Substitutions in a nanobody against a YkgJ family protein

The target is a YkgJ family cysteine cluster protein from Betaproteobacteria.

Target sequence: MASTGPSQVDVDRLETWTRYRNGLCAGCVANCCTMPVEVRLPDLVRLQLVDAFEAEHEAPKQIARRLAKAGLVEHFNFKRSIFTLARRASGDCLYLDAVTRRCTVYDQRPDTCRKHPQVGPRPGYCAYAPADGLGRGRR

Starting nanobody, numbered sequentially along the chain: QVQLVESGGALVQPGGSLRLSCAASGFTDNPLNDRWYRQAPGKEREWVAGMYSINGGPSYEDSVKGRFTISRDDARNTVYLQMNSLKPEDTAVYYCNVSSGRSYWGQGTQVTVSS

Co-folded model of the target and the binder:
């Protein structure tokens, strides 16, 4: 598909990403919250999806099965003990408020989200897009 | 101060039913996640059922699925475990675990299923 205008940001096309700067997220549509969020057990405990007792005494595979049955995990990498959080049918993270486009657990976010975008597929860049009033006109 | 108090444990015959309650007090936020655990004598505490606010749906350990139902009454801030078709293997102390900012445990209620 040929583009005749400025590049549009695309979460799946790293070359369209913007250099991150402090404060950018305040006006962003949160495209990063449509990416797979990989987490480890300490993140799940911080999110209160797993109790510390469970994390200490149960195999991660059993925890993953339980969370998958609850619709909270969409993938578990057994070899690395890495969970991928489930997403809504829209592709949004479960914790992204659909109206405000803000994380409802911001202070408790997984390490992956805390380190983004300094750690990620293009360090120092993010899929920033402004939350403008024109976009809200969509019904 | 947050407190969880379990009740409803009793001695019942196989095939019987019980409803456990977990009354929560002292919470300033809505509870996020509710869980029931149980511990039989000489065994590790094991998860039985859970319910998560972000996604709502209950989930169950395989051996209790179809017999147990977890539910919540938000007005009373109380979590329930309805236990039907009880078996001797269900004999245990049942513990409530509720997350709301932090994770809290009750002191447990004894369920004994014996003929």
């Amino acid at each position: 598909m040929a583009s005749t205008g400025p590049s549009q940001v695309d979460v799946d096309r790293l070359e369209t990403w913007t250099r991150y700067r402090n404060g950018l997220c305040a006006g962003c549509v949160a495209n990063c919250c449509t990416m797979p969020v990989e987490v480890r057990l300490p993140d799940l405990v911080r999110l209160q999806l797993v109790d510390a007792f469970e994390a200490e005494h149960e195999a991660p595979k059993q925890i993953a099965r339980r969370l998958a049955k609850a619709g909270l995990v969409e993938h578990f990498n057994f070899k690395r003990s890495i969970f991928t959080l489930a997403r809504r049918a829209s592709g949004d993270c479960l914790y992204l408020d659909a109206v405000t486009r803000r994380c409802t657990v911001y202070d408790q976010r997984p390490d992956t989200c805390r380190k983004h975008p300094q750690v990620g597929p293009r360090p120092g860049y993010c899929a920033y897009a402004p939350a403008d009033g024109l976009g809200r006109g969509r019904r | 101060q947050v407190q969880l108090v379990e009740s409803g444990g009793a001695l019942v015959q196989p095939g019987g039913s019980l409803r456990l309650s977990c009354a929560a007090s002292g919470f300033t936020d809505n509870p996020l996640n509710d869980r029931w655990y149980r511990q039989a004598p000489g065994k590790e505490r094991e998860w039985v059922a859970g319910m998560y606010s972000i996604n709502g749906g209950p989930s169950y350990e395989d051996s209790v699925k179809g017999r147990f139902t977890i539910s919540r009454d938000d007005a009373r801030n109380t979590v329930y475990l309805q236990m039907n078709s009880l078996k001797p293997e269900d004999t245990a102390v049942y513990y409530c675990n509720v997350s709301s900012g932090r994770s809290y445990w009750g002191q447990g209620t004894q369920v004994t299923v014996s003929s």

All structures and binding changes here are computed rather than measured, and reflect how a structure prediction model rates each variant's interface.

Problem: In the binder, Y52 of CDR2 packs against target L49, A70 and L72, while the backbone of G101 in CDR3 hydrogen-bonds to target Q48. What does Y52V+G101A do?

Solution: This candidate is predicted to impair binding greatly. V52 keeps only L72, A101 just grazes Q48, and binder R35 loses its hydrogen bond to the target's L49 backbone. Valine is probably too short to replace the ring, but either substitution could be responsible.

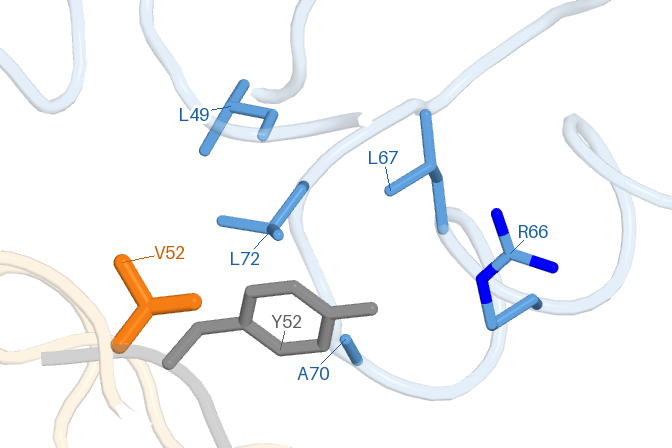
Y52V near target L49, R66, L67, A70 and L72, with the old side chain gray, the new one orange and target residues blue. The close-ups each come from a single predicted structure, whose polar contacts are dashed; the text goes by what most predictions agree on, which may be fewer bonds.

Problem: Binder N97 in CDR3 hydrogen-bonds to target D51. How does N97R compare with the starting design?

Solution: It ranks about the same. R97 forms a salt bridge with D51, and binder Y37 shifts from target E54 to D51 and F53, but binder R35 loses its hydrogen bond to the target's Q48 backbone. The gains and losses may cancel.

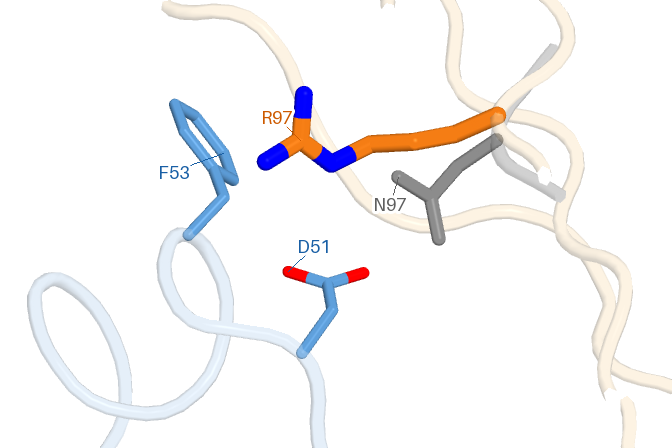
N97R with target D51 and F53.

Problem: What happens when Y52H puts a smaller ring against target L49, A70 and L72, where the tyrosine packs?

Solution: The substitution is expected to hurt. H52 still meets both leucines but no longer reaches A70. A smaller, more polar ring probably covers this nonpolar patch less well.

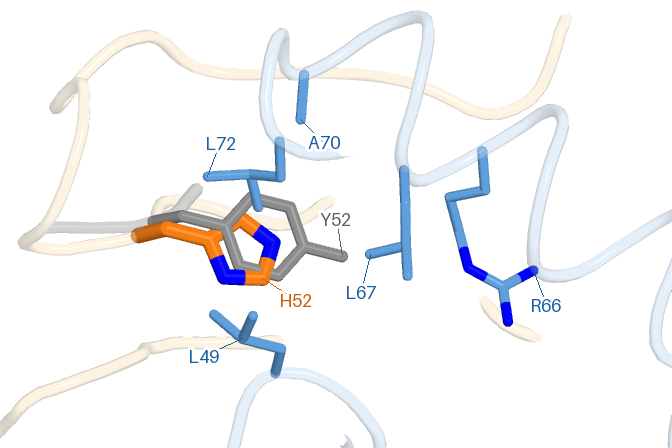
Y52H with target L49, R66, L67, A70 and L72.

Problem: What happens when Y52W puts a larger ring against the same target residues, L49, A70 and L72?

Solution: This is predicted to improve binding, and the candidate becomes the best design so far. W52 keeps the tyrosine's contacts, adds target L67 and hydrogen-bonds to the L49 backbone. Nearby, binder S59 gains a hydrogen bond to the target's R66 backbone, and binder Y37 trades target E54 for F53. The indole likely suits the site because it offers both a broad nonpolar face and an NH donor.

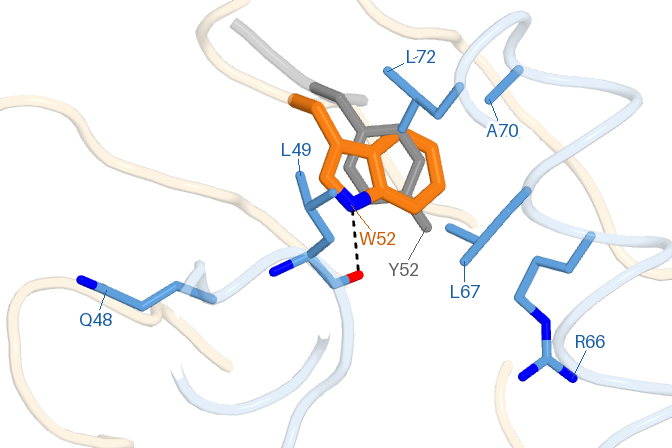
Y52W with target Q48, L49, R66, L67, A70 and L72.

Problem: With W52 carried forward, binder S99 in CDR3 only brushes target Q48 and D51. What is the effect of S99L?

Solution: The candidate ranks worse. L99 packs along the target loop from Q48 to D51, but binder R35 loses its hold on the Q48 backbone and its packing on D51. The added bulk may crowd a polar network, so more contact need not mean a better interface.

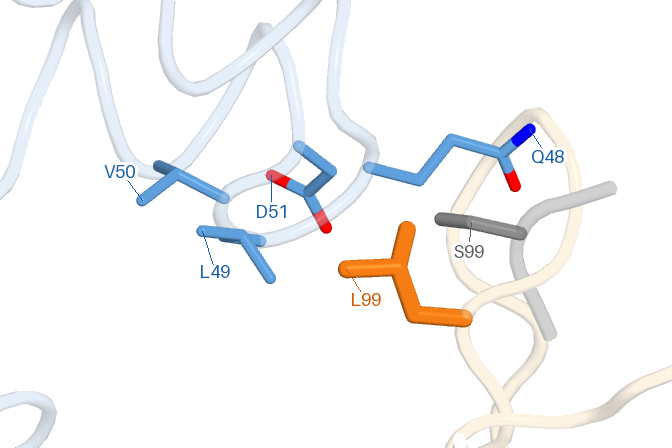
S99L with target Q48, L49, V50 and D51.

Problem: Binder G56 in CDR2 lies at the edge of target A70 and L72, and S99 at the edge of Q48 and D51. How does G56P+S99R fare?

Solution: Predicted binding is sharply diminished, and the model cannot place the binder with confidence, so there are no contacts to interpret. Proline could distort CDR2 and arginine could crowd the target loop, but their effects cannot be separated.

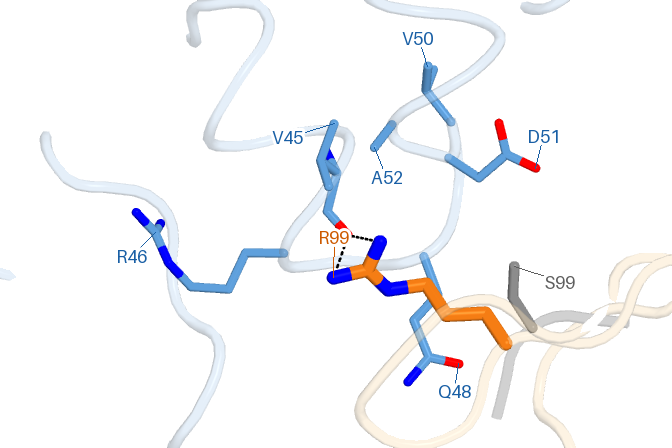
S99R with target V45, R46, Q48, V50, D51 and A52.

Problem: Binder P31 in CDR1 has no stable contact with the target. Does P31N matter?

Solution: Predicted binding is essentially unchanged. N31 also stays clear of the target, which probably explains the tolerance, although binder S59 slips off target A70.

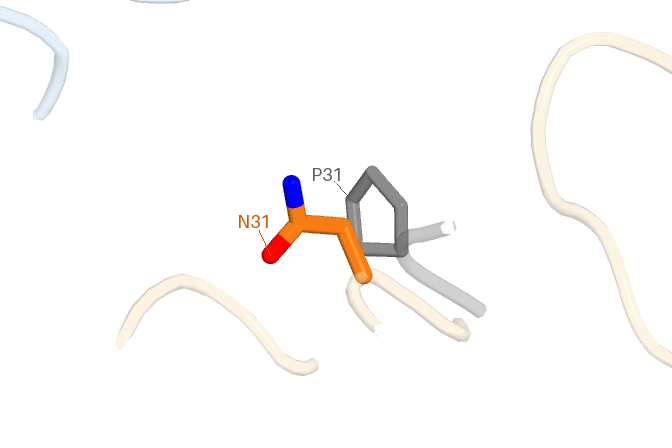
P31N, with no target residue near enough to draw.

Problem: S99I places a branched side chain where the binder's serine skims target Q48 and D51. What follows?

Solution: It is computed to be unfavorable. I99 packs against Q48, V50 and D51. Binder R35 gains a salt bridge with D51 but again loses the Q48 backbone, and binder G57 loses its backbone hydrogen bond to target A70. As with leucine, bulk here seems to unsettle neighboring contacts.

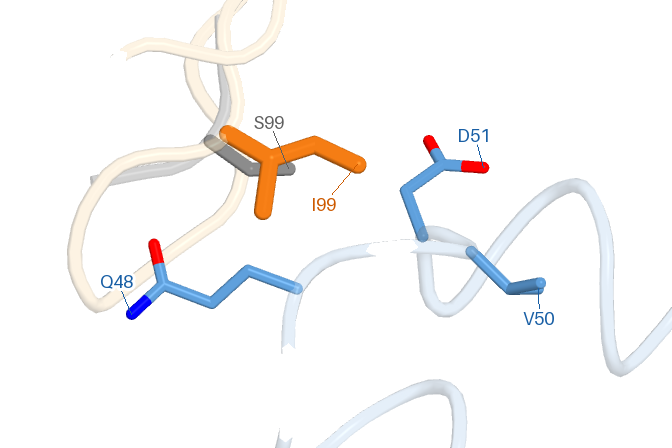
S99I with target Q48, V50 and D51.

Problem: Binder R35 in CDR1 hydrogen-bonds to the target's Q48 backbone, packs on D51 and forms a salt bridge with E54. What does R35H do?

Solution: Binding is predicted to be impaired. H35 makes no lasting target contact, and binder S100 loses its backbone hydrogen bond to Q48. Histidine, shorter and mostly neutral, probably lacks the reach and charge this acidic stretch favors.

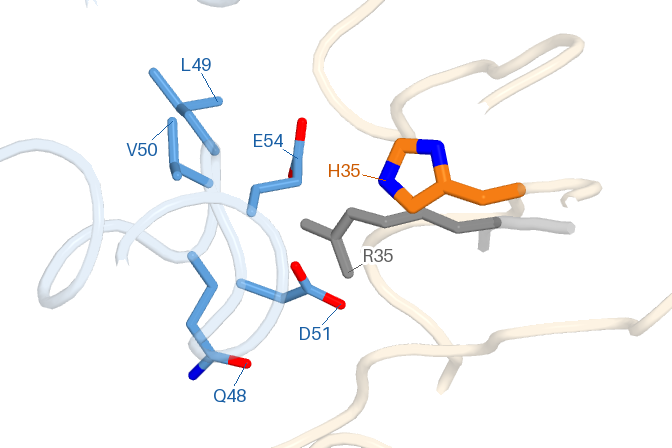
R35H with target Q48, L49, V50, D51 and E54.

Problem: R35M+G101H replaces both the binder arginine that engages target Q48, D51 and E54 and the glycine whose backbone bonds to Q48. How does it rank?

Solution: It ranks far worse. M35 only grazes target L49, and H101 only grazes Q48. Methionine has length but cannot form a salt bridge, which fits a need for charge at 35, though G101H may share the responsibility.

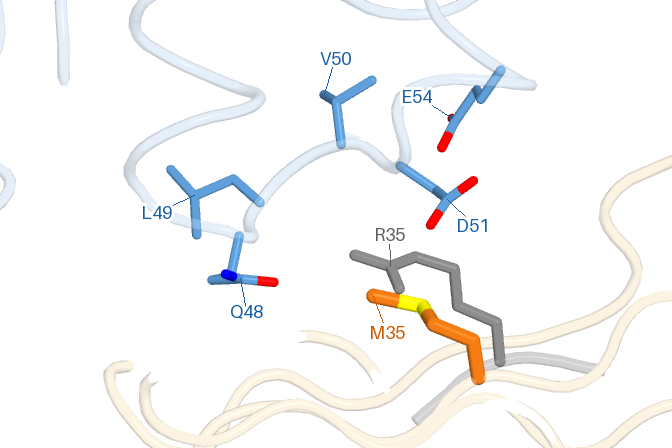
R35M with target Q48, L49, V50, D51 and E54.

Problem: Binder S100 in CDR3 hydrogen-bonds to target Q48 through its backbone. What is expected of S100A?

Solution: It is expected neither to help nor to hurt. A100 keeps that bond, which suggests that the serine hydroxyl is dispensable.

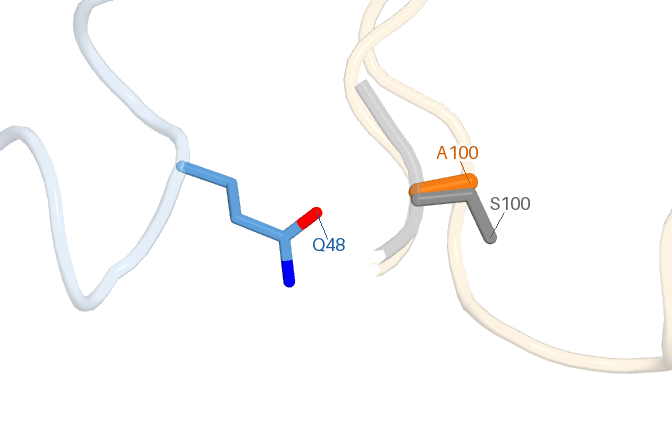
S100A with target Q48.

Problem: What if S100L puts a larger side chain on that same binder backbone, which bonds to target Q48?

Solution: The ranking hardly moves. L100 makes only glancing contact with Q48, and the backbone bonds to it from binder positions 100 and 101 both disappear. The contacts do not explain the tolerance, but these bonds may contribute little.

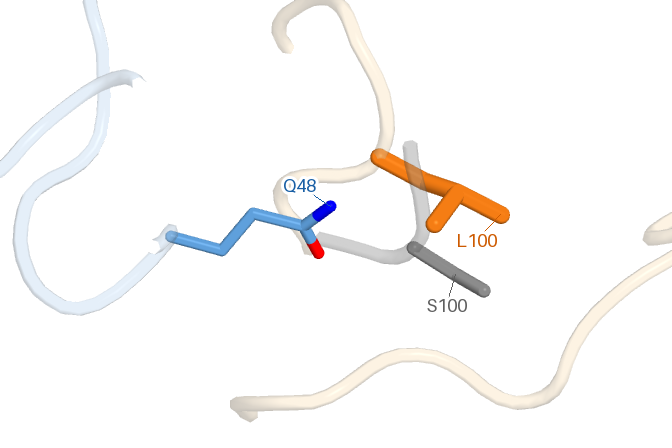
S100L with target Q48.

Problem: Binder N33 in CDR1 hydrogen-bonds to the target's Q48 backbone. What does N33L, of similar size but nonpolar, do?

Solution: It is expected to hurt badly. L33 packs against target L49 and V50, but its side chain cannot hydrogen-bond. Binder R35 and G101 also lose their bonds to Q48, although R35 gains a salt bridge with D51. The asparagine probably anchors this polar network in a way that nonpolar packing cannot.

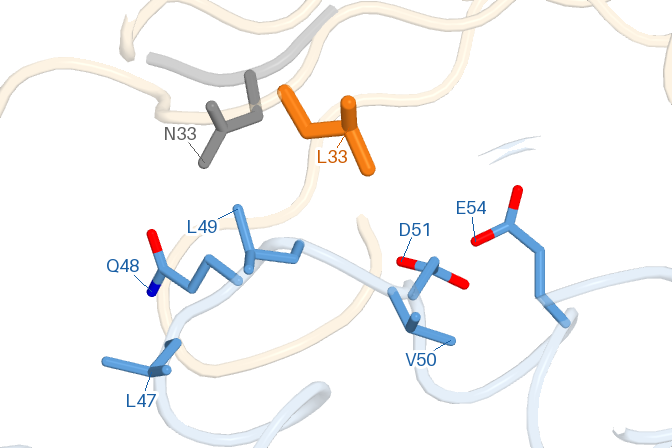
N33L with target L47, Q48, L49, V50, D51 and E54.

Problem: Binder D29 in CDR1 makes no consistent target contact, while G57 in CDR2 shares a backbone-to-backbone hydrogen bond with target A70. What does D29S+G57A do?

Solution: The pair is predicted to boost binding, and this candidate becomes the best design so far. S29 remains out of contact. A57 packs on A70, and binder N55 gains a hydrogen bond to the A70 backbone, while binder S59 leaves that residue. A snug methyl group against the target helix is a plausible reason, but neither substitution is tested alone.

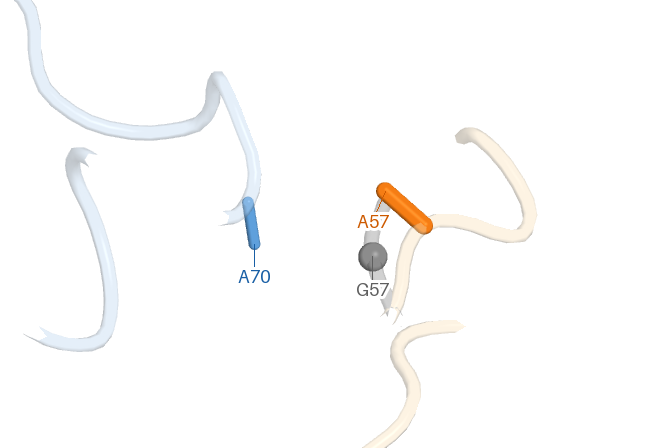
G57A with target A70.

Problem: The binder now carries S29, W52 and A57. Its P31 has no stable target contact, and P58 in CDR2 lightly brushes target K69 and A70. How does P31N+P58T compare?

Solution: The pair is computed to be neutral. N31 stays out of contact and T58 only skims A70, so both positions appear peripheral.

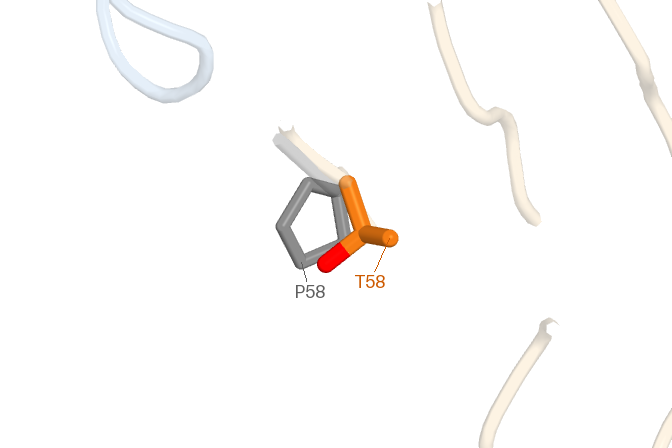
P58T, with no target residue near enough to draw.

Problem: Binder I54 in CDR2 packs against target L94 and Y95, and S99 now rests on target Q48. What is the effect of I54V+S99L?

Solution: The combination is computed to be unfavorable. V54 keeps both contacts, while L99 again spreads from Q48 to D51 and binder R35 loses its contacts with those residues. This echoes S99L alone, making leucine the likelier cause, though a cost from valine cannot be excluded.

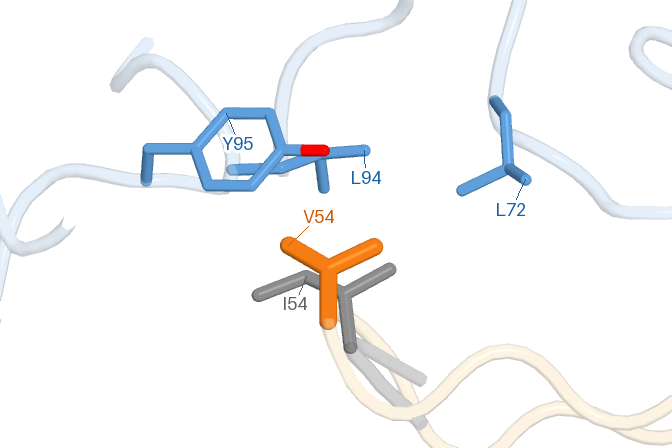
I54V with target L72, L94 and Y95.

The best design overall carries D29S+Y52W+G57A. It ranks far better than the start, and its interface is predicted with confidence.

Final sequence: QVQLVESGGALVQPGGSLRLSCAASGFTSNPLNDRWYRQAPGKEREWVAGMWSINGAPSYEDSVKGRFTISRDDARNTVYLQMNSLKPEDTAVYYCNVSSGRSYWGQGTQVTVSS

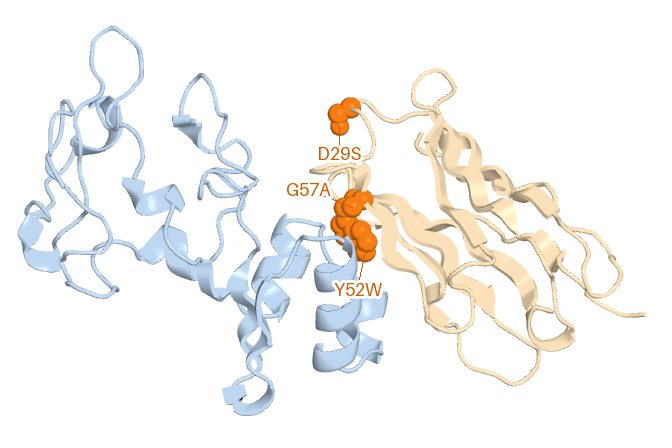
The whole final complex, with the target pale blue, the binder pale orange and side chains that differ from the start as orange spheres.

The predictions favor a large aromatic with a hydrogen bond donor at binder position 52, covering target L49, L67, A70 and L72. Along the target's Q48 to E54 stretch they favor polar partners: asparagine at 33 for the Q48 backbone, a long, positive arginine at 35 for E54, and a small serine at 99. Either asparagine or arginine at 97 can meet target D51. Alanine at 57 fits against target A70, though its support comes only together with S29.

In the final model, binder I54 also packs on target L94 and Y95, framework Y37, R45 and W105 surround target F53, and acidic E61 and D62 pair with the target's basic R65, R66 and K69, but no candidate tests these individually. Binder positions 31, 58 and 100 tolerate the substitutions tried. The predictions argue against smaller side chains at 52, a nonpolar one at 33, loss of the arginine at 35 and bulk at 99, even when the substitution adds packing.